Researcher: The target is a SPOR domain-containing protein from Rhodobacterales: MKASLSAEDAAVTAAIDAVSRQLSAAVTREVPADTIPKGTRLVQLGAFDSPEIAREQWDKLNRRFAVYLGSKDRVVQKATSGGRVFYRLRAMGFEDIADARRFCSALVSEKADCIPVVTR

The starting nanobody, numbered sequentially along its chain, is: QVQLVESGGGLVQAGGSLRLSCAASGRTDSIKTMGWFRQAPGKERESVAAIRWSDGSTHYADSVKGRFTISRDNSKNTVYLQMNSLKPEDTAVYYCAATFLSSFLGEEDYLYWGQGTQVTVSS

Predicted structure:
Amino acid sequence: MKASLSAEDAAVTAAIDAVSRQLSAAVTREVPADTIPKGTRLVQLGAFDSPEIAREQWDKLNRRFAVYLGSKDRVVQKATSGGRVFYRLRAMGFEDIADARRFCSALVSEKADCIPVVTR
Amino acid sequence: QVQLVESGGGLVQAGGSLRLSCAASGRTDSIKTMGWFRQAPGKERESVAAIRWSDGSTHYADSVKGRFTISRDNSKNTVYLQMNSLKPEDTAVYYCAATFLSSFLGEEDYLYWGQGTQVTVSS
Repeated sequence: MKASLSAEDAAVTAAIDAVSRQLSAAVTREVPADTIPKGTRLVQLGAFDSPEIAREQWDKLNRRFAVYLGSKDRVVQKATSGGRVFYRLRAMGFEDIADARRFCSALVSEKADCIPVVTR
Repeated sequence: QVQLVESGGGLVQAGGSLRLSCAASGRTDSIKTMGWFRQAPGKERESVAAIRWSDGSTHYADSVKGRFTISRDNSKNTVYLQMNSLKPEDTAVYYCAATFLSSFLGEEDYLYWGQGTQVTVSS
């Protein structure tokens, strides 16, 4: 006996899987830091030795806090302090300072790092 | 949400010592890192020392290593900066700062700031 799925069942399953991967991974849009206007309200989620580590941390945070991060854009900003190069992990998509503060309060209450920031 | 009050600044001769204190109040249970910054006349504000709450690890600017020590009390509401072997180049306004980030970073990564305390080192 041939155990086969109908073409319609297979197509529906593939479509559901594709949507599920997109939703569960929350398609990450990354905004180049140098394109963000001055005065933009962001949050900072940490700083790391490389952009790859910063992006890995985003994925961890997005899995844990999808309700909050799923609608936000990732920003990885290269910075220098005291001669040391590092990469700030930030999130974009906040309407105002109160919105950014509410976001950070949620993360901080769960012991995650977060501060509201403004671009300059 | 977090208020920081520095104390302990003043005039001291070169080679002398001072101990700065910074008392934190308000939402102190969310603080992850505290540090000291300084700004000399005509210069940008620079990091001096920082201490991470979770494991007590510290970071120092090269110009102060071996001379300055950052520490905290057991309550975790006060940090200190012990400054030994002071030089005229250490003359600056010293600021206490706090952040909800666990990294040792630059000044824009600190959310709360004290009013500053003047340290003057005479030759």

Modeller: Every structure and outcome here is a computed prediction, with nothing measured in the lab.

Researcher: The binder's CDR3 residue Leu105 packs against the target's Ala47 and Phe86. What does Leu105Ile do?

Modeller: It outperforms the start in silico and becomes the working design. Isoleucine only grazes the target's Ala47, Ser81 and Arg84, so contacts don't explain the gain. Branching nearer the backbone may steady the loop.

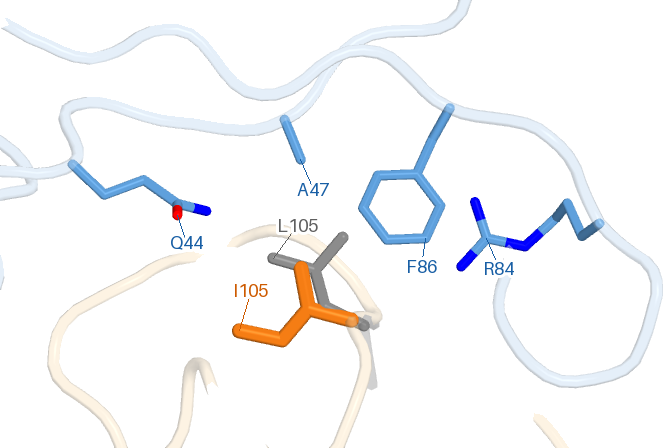
Leu105Ile, with the old side chain gray, the new one orange, and target Gln44, Ala47, Arg84 and Phe86 blue. Dashes in these pictures mark polar contacts in a single prediction; the description keeps to bonds found in a majority of the models.

Researcher: In CDR1, Lys32 forms a salt bridge with target Asp113 and a hydrogen bond to the backbone of target Lys111. What about Lys32Asp?

Modeller: That is predicted to impair binding severely, and no reliable pose emerges. Aspartate probably repels Asp113, and it cannot donate the hydrogen bond.

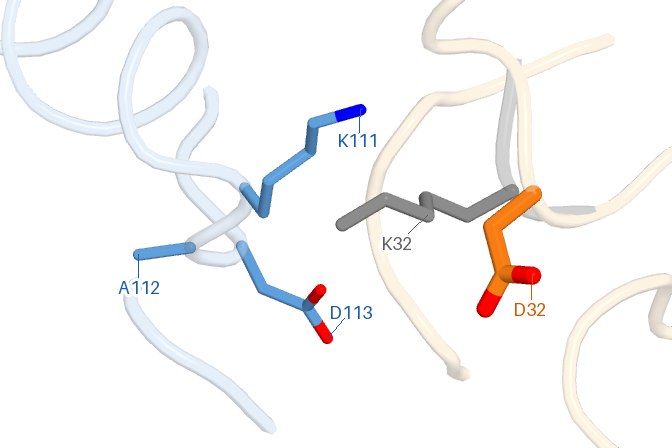
Lys32Asp, overlaid on the earlier pose, with target Lys111, Ala112 and Asp113.

Researcher: Phe100, in CDR3, rests against target Ile115. How does Phe100Gln fare?

Modeller: It underperforms badly in silico. Glutamine merely brushes the target's Val108, Asp113, Cys114 and Ile115. A polar amide is likely a poor cover for this largely hydrophobic patch.

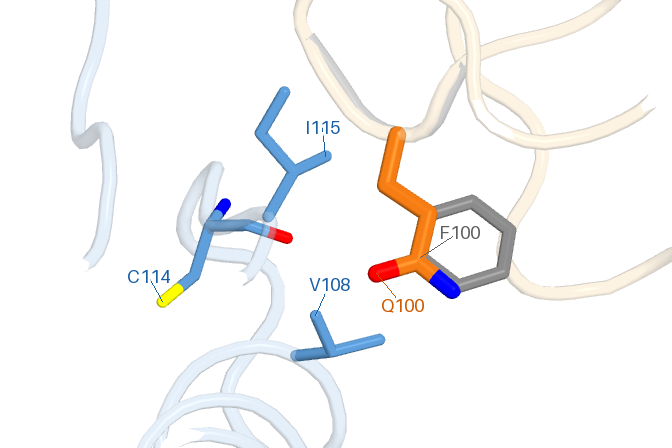
Phe100Gln beside target Val108, Cys114 and Ile115.

Researcher: Its neighbour Thr99 makes only glancing contact with target Ile115. What happens with Thr99Pro?

Modeller: Predicted binding is greatly impaired, with no dependable placement on the target. So little contact is at stake that I suspect threonine helps shape the base of CDR3.

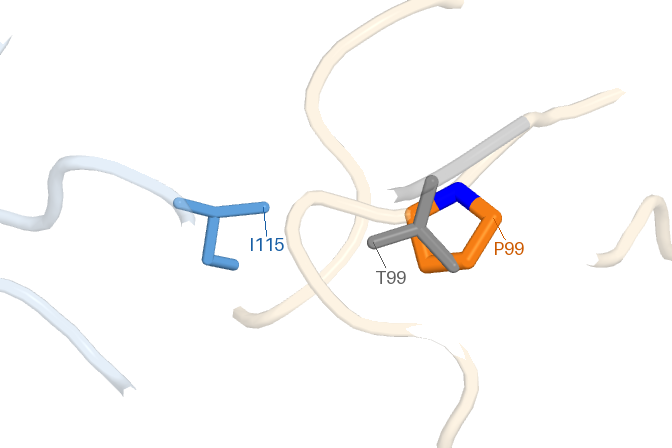
Thr99Pro, overlaid on the earlier pose, with target Ile115.

Researcher: The working design's Ile105 lightly touches target Ala47, Ser81 and Arg84. And Ile105Trp?

Modeller: It underperforms in silico. Tryptophan packs against the target's Ala47, Arg84 and Phe86, but binder Ser103 loses its hydrogen bond to Ala47, and binder Asp109 stops packing against target Arg88. The large ring seems to gain contacts at its neighbours' expense.

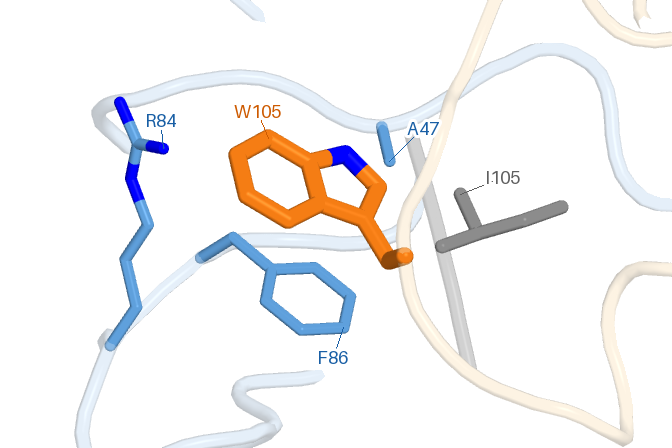
Ile105Trp with target Ala47, Arg84 and Phe86.

Researcher: Back at Thr99, which just reaches target Ile115, what does Thr99Ala give?

Modeller: A large predicted impairment of binding, again without a trustworthy pose. Proline's backbone constraints therefore seem not to be the whole story. Both replacements lack threonine's hydroxyl and branching, either of which might support the loop.

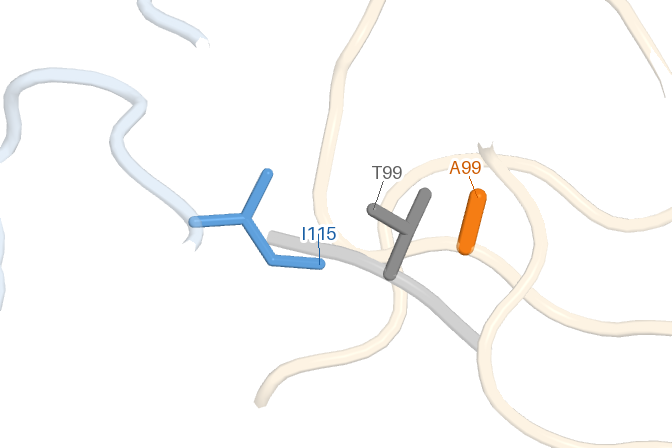
Thr99Ala near target Ile115.

Researcher: How about Lys32Ile, replacing the lysine that bonds to target Lys111 and Asp113?

Modeller: This design underperforms heavily in silico and has no convincing pose. Isoleucine brings no repelling charge, so the likely problem with both replacements is losing lysine's long reach and positive tip.

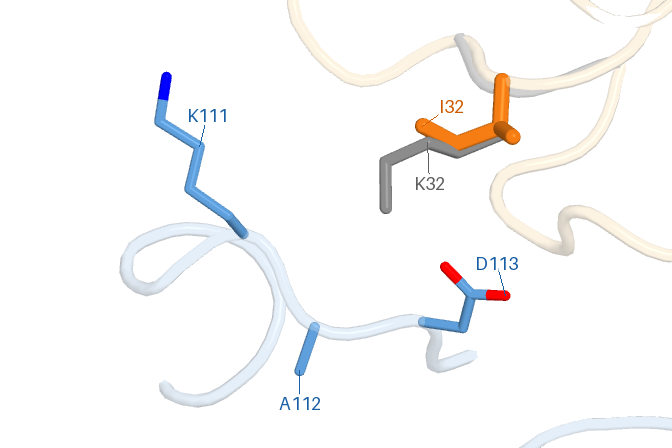
Lys32Ile, overlaid on the earlier pose, with target Lys111, Ala112 and Asp113.

Researcher: Ser103 in CDR3 lies against target Ala47 and hydrogen-bonds to its backbone. What is the effect of Ser103Trp?

Modeller: It is predicted to impair binding sharply, leaving the pose uncertain. A bulky, rigid ring probably cannot fit where serine approaches the target's strand.

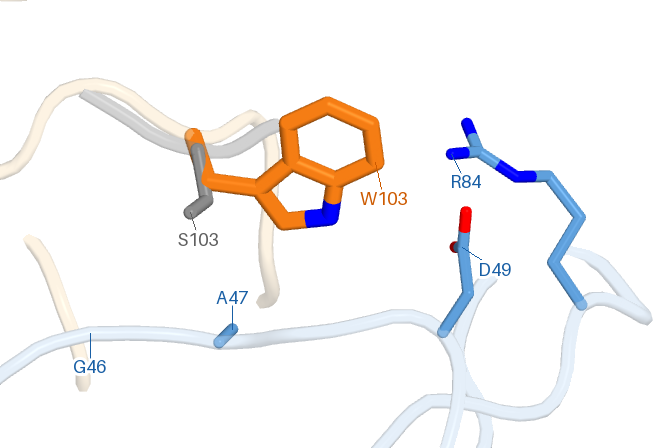
Ser103Trp with target Gly46, Ala47, Asp49 and Arg84.

Researcher: CDR3's Leu101 nestles among the target's Gln44, Asp113, Cys114 and Ile115. What about Leu101Val?

Modeller: Valine underperforms in silico. The nanobody takes a different pose, with Val101 against target Ala47, Phe48 and Phe86. Leucine's extra length may be needed to fill the original site and anchor the loop.

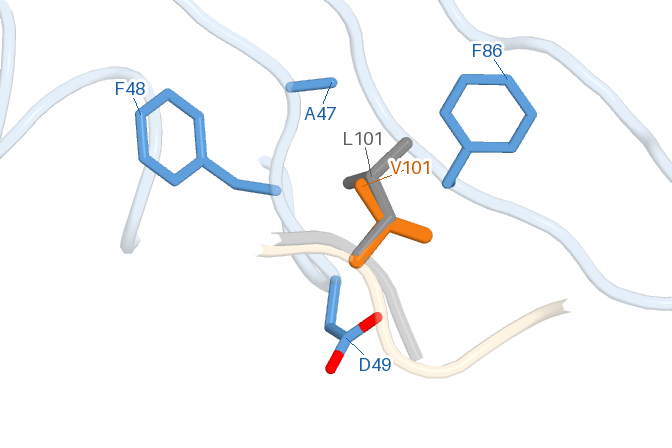
Leu101Val, with the old binder overlaid on the new pose, near target Ala47, Phe48, Asp49 and Phe86.

Researcher: Returning to Ile105 and its faint contacts with target Ala47, Ser81 and Arg84, how does Ile105Gln compare?

Modeller: It is predicted to impair binding, although glutamine hydrogen-bonds to target Gln44 and packs against Ala47. That bond may not repay the cost of taking an amide out of water. Isoleucine stays, and a compact hydrophobic residue seems to suit the position.

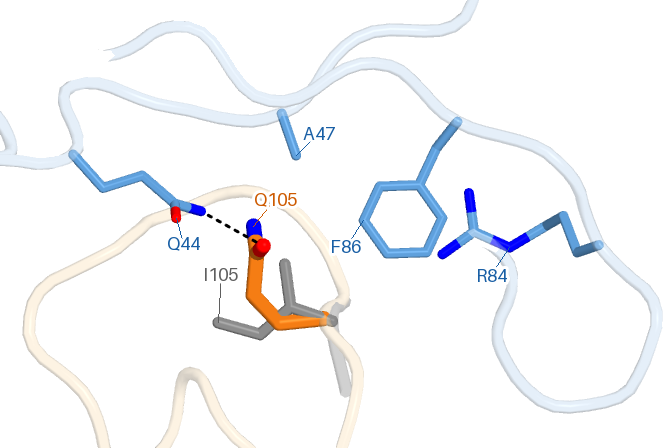
Ile105Gln with target Gln44, Ala47, Arg84 and Phe86.

Researcher: In CDR3, Phe104 makes a backbone hydrogen bond to target Arg84, and the binder's Leu111 packs against target Ile115. What does Phe104Leu/Leu111Trp do?

Modeller: The pair underperforms in silico by a wide margin. Leu104 keeps the backbone bond and Trp111 lies against target Ile115 and Pro116, so the contacts offer no explanation. Neither mutation can be blamed individually.

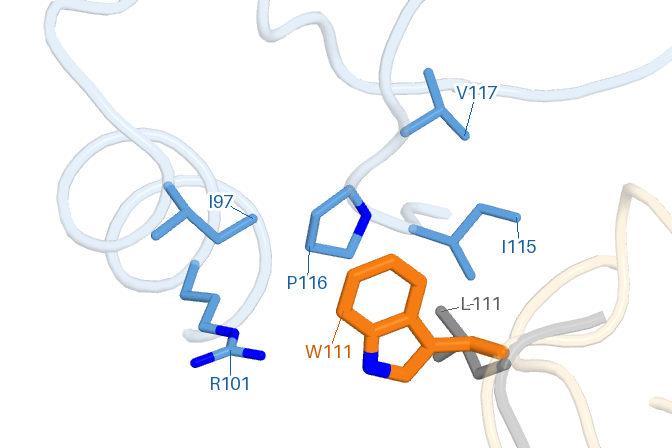
Leu111Trp with target Ile97, Arg101, Ile115, Pro116 and Val117.

Researcher: Ser30 in CDR1 skims target Val108, while Ser103 packs and hydrogen-bonds at target Ala47. What about Ser30Asp/Ser103Gln?

Modeller: Together they are predicted to improve binding, and both enter the working design. Asp30 packs against Val108 on the target's helix. Gln103 keeps the Ala47 contacts, adds packing on target Gly46 and hydrogen-bonds to target Asp113. Slender, flexible glutamine may fit where tryptophan apparently cannot, but the credit belongs to the pair.

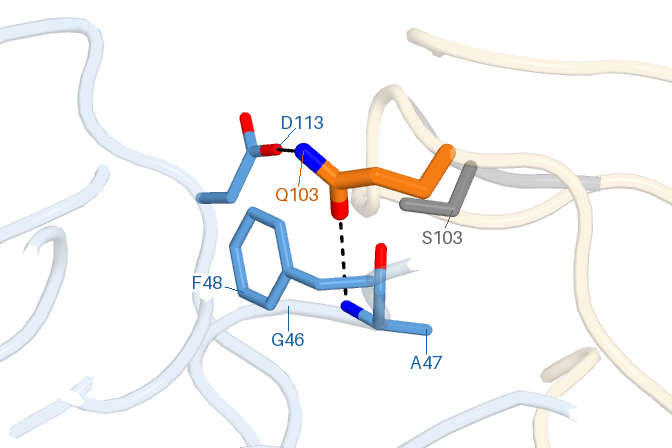
Ser103Gln with target Gly46, Ala47, Phe48 and Asp113.

Researcher: Phe104 still bonds through its backbone to target Arg84. How does Phe104Pro fare?

Modeller: It outperforms the working design in silico and is carried forward. Proline itself makes no lasting target contact, and binder Gln103 lets go of Gly46 and Ala47. However, binder Phe100 now packs against target Val108, while Ile105 packs against Ala47 and makes a backbone hydrogen bond to Ser81. Proline may hold CDR3 in a shape that seats these neighbours better.

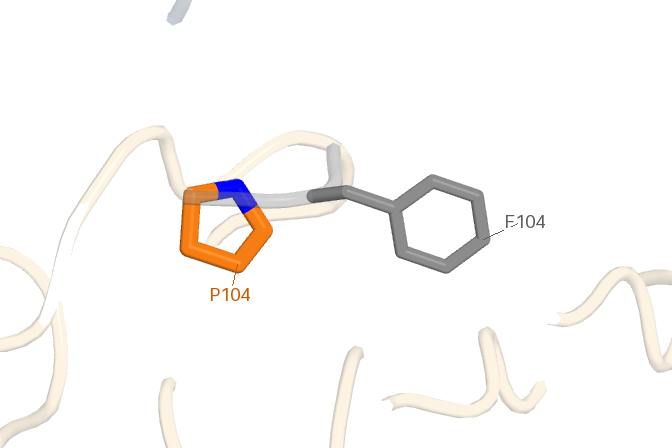
Phe104Pro, with the old binder overlaid on the new pose and no target residue close enough to draw.

Researcher: With Phe100 now against target Val108, what does Phe100Tyr do?

Modeller: Predicted binding is essentially unchanged, so phenylalanine stays. Tyrosine packs against target Val108 and Ile115. Its ring presumably does the same job, and the hydroxyl brings no evident benefit.

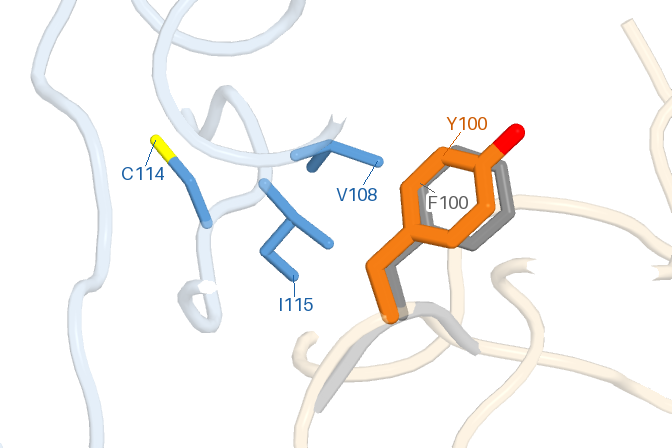
Phe100Tyr beside target Val108, Cys114 and Ile115.

Researcher: And Phe100Leu, replacing that same ring on target Val108?

Modeller: It performs about equally in silico, and the working design stands. Leucine packs against target Ile115 instead. Taken with tyrosine and the earlier glutamine, this suggests that hydrophobic bulk matters more here than aromaticity.

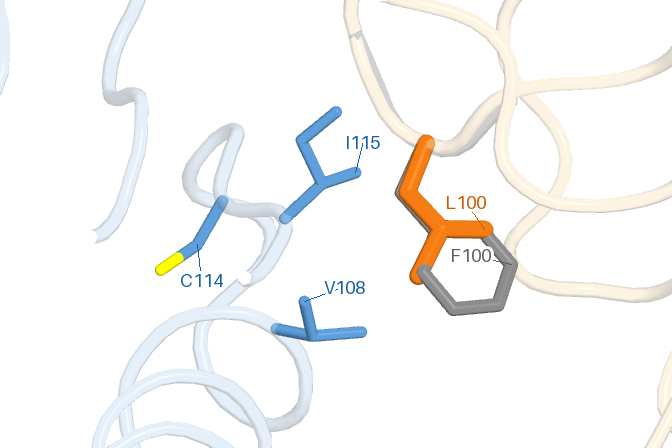
Phe100Leu beside target Val108, Cys114 and Ile115.

Researcher: Which design is best overall?

Modeller: The one with Ser30Asp/Ser103Gln/Phe104Pro/Leu105Ile, which far outperforms the start in silico and has a confidently predicted interface: QVQLVESGGGLVQAGGSLRLSCAASGRTDDIKTMGWFRQAPGKERESVAAIRWSDGSTHYADSVKGRFTISRDNSKNTVYLQMNSLKPEDTAVYYCAATFLSQPIGEEDYLYWGQGTQVTVSS

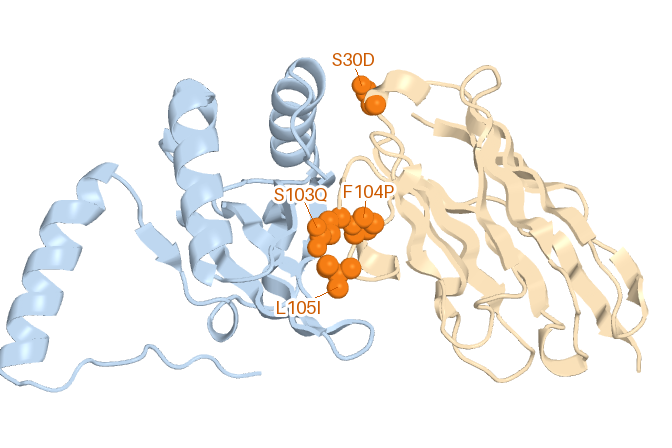
The final complex, with the target pale blue, the binder pale orange and the changed side chains as orange spheres.

Researcher: What does this target want from a binder?

Modeller: The predictions favor engaging the target's loop from Lys111 to Cys114. Binder Lys32 supplies a long, positive side chain for Asp113, Ser102 hydrogen-bonds to that same aspartate, and Leu101 packs alongside. Position 100 suits a sizeable hydrophobic residue near target Val108 and Ile115.

On the target's strands, the predictions favor isoleucine at binder position 105, against Ala47, Phe86 and Arg88. Binder Glu108 and Asp109 form salt bridges with Arg88, and binder Leu111 covers Ile115 and Pro116, though none of these three is varied alone, and Ser102 is never varied. Thr99 and Pro104 appear to help through loop shape, while Asp30 and Gln103 are favored as a pair.

The changes to avoid, by these predictions, are removing Lys32's charge, putting proline or alanine at 99, shortening Leu101, placing glutamine at 100 or 105, placing tryptophan at 103 or 105, and combining Phe104Leu/Leu111Trp.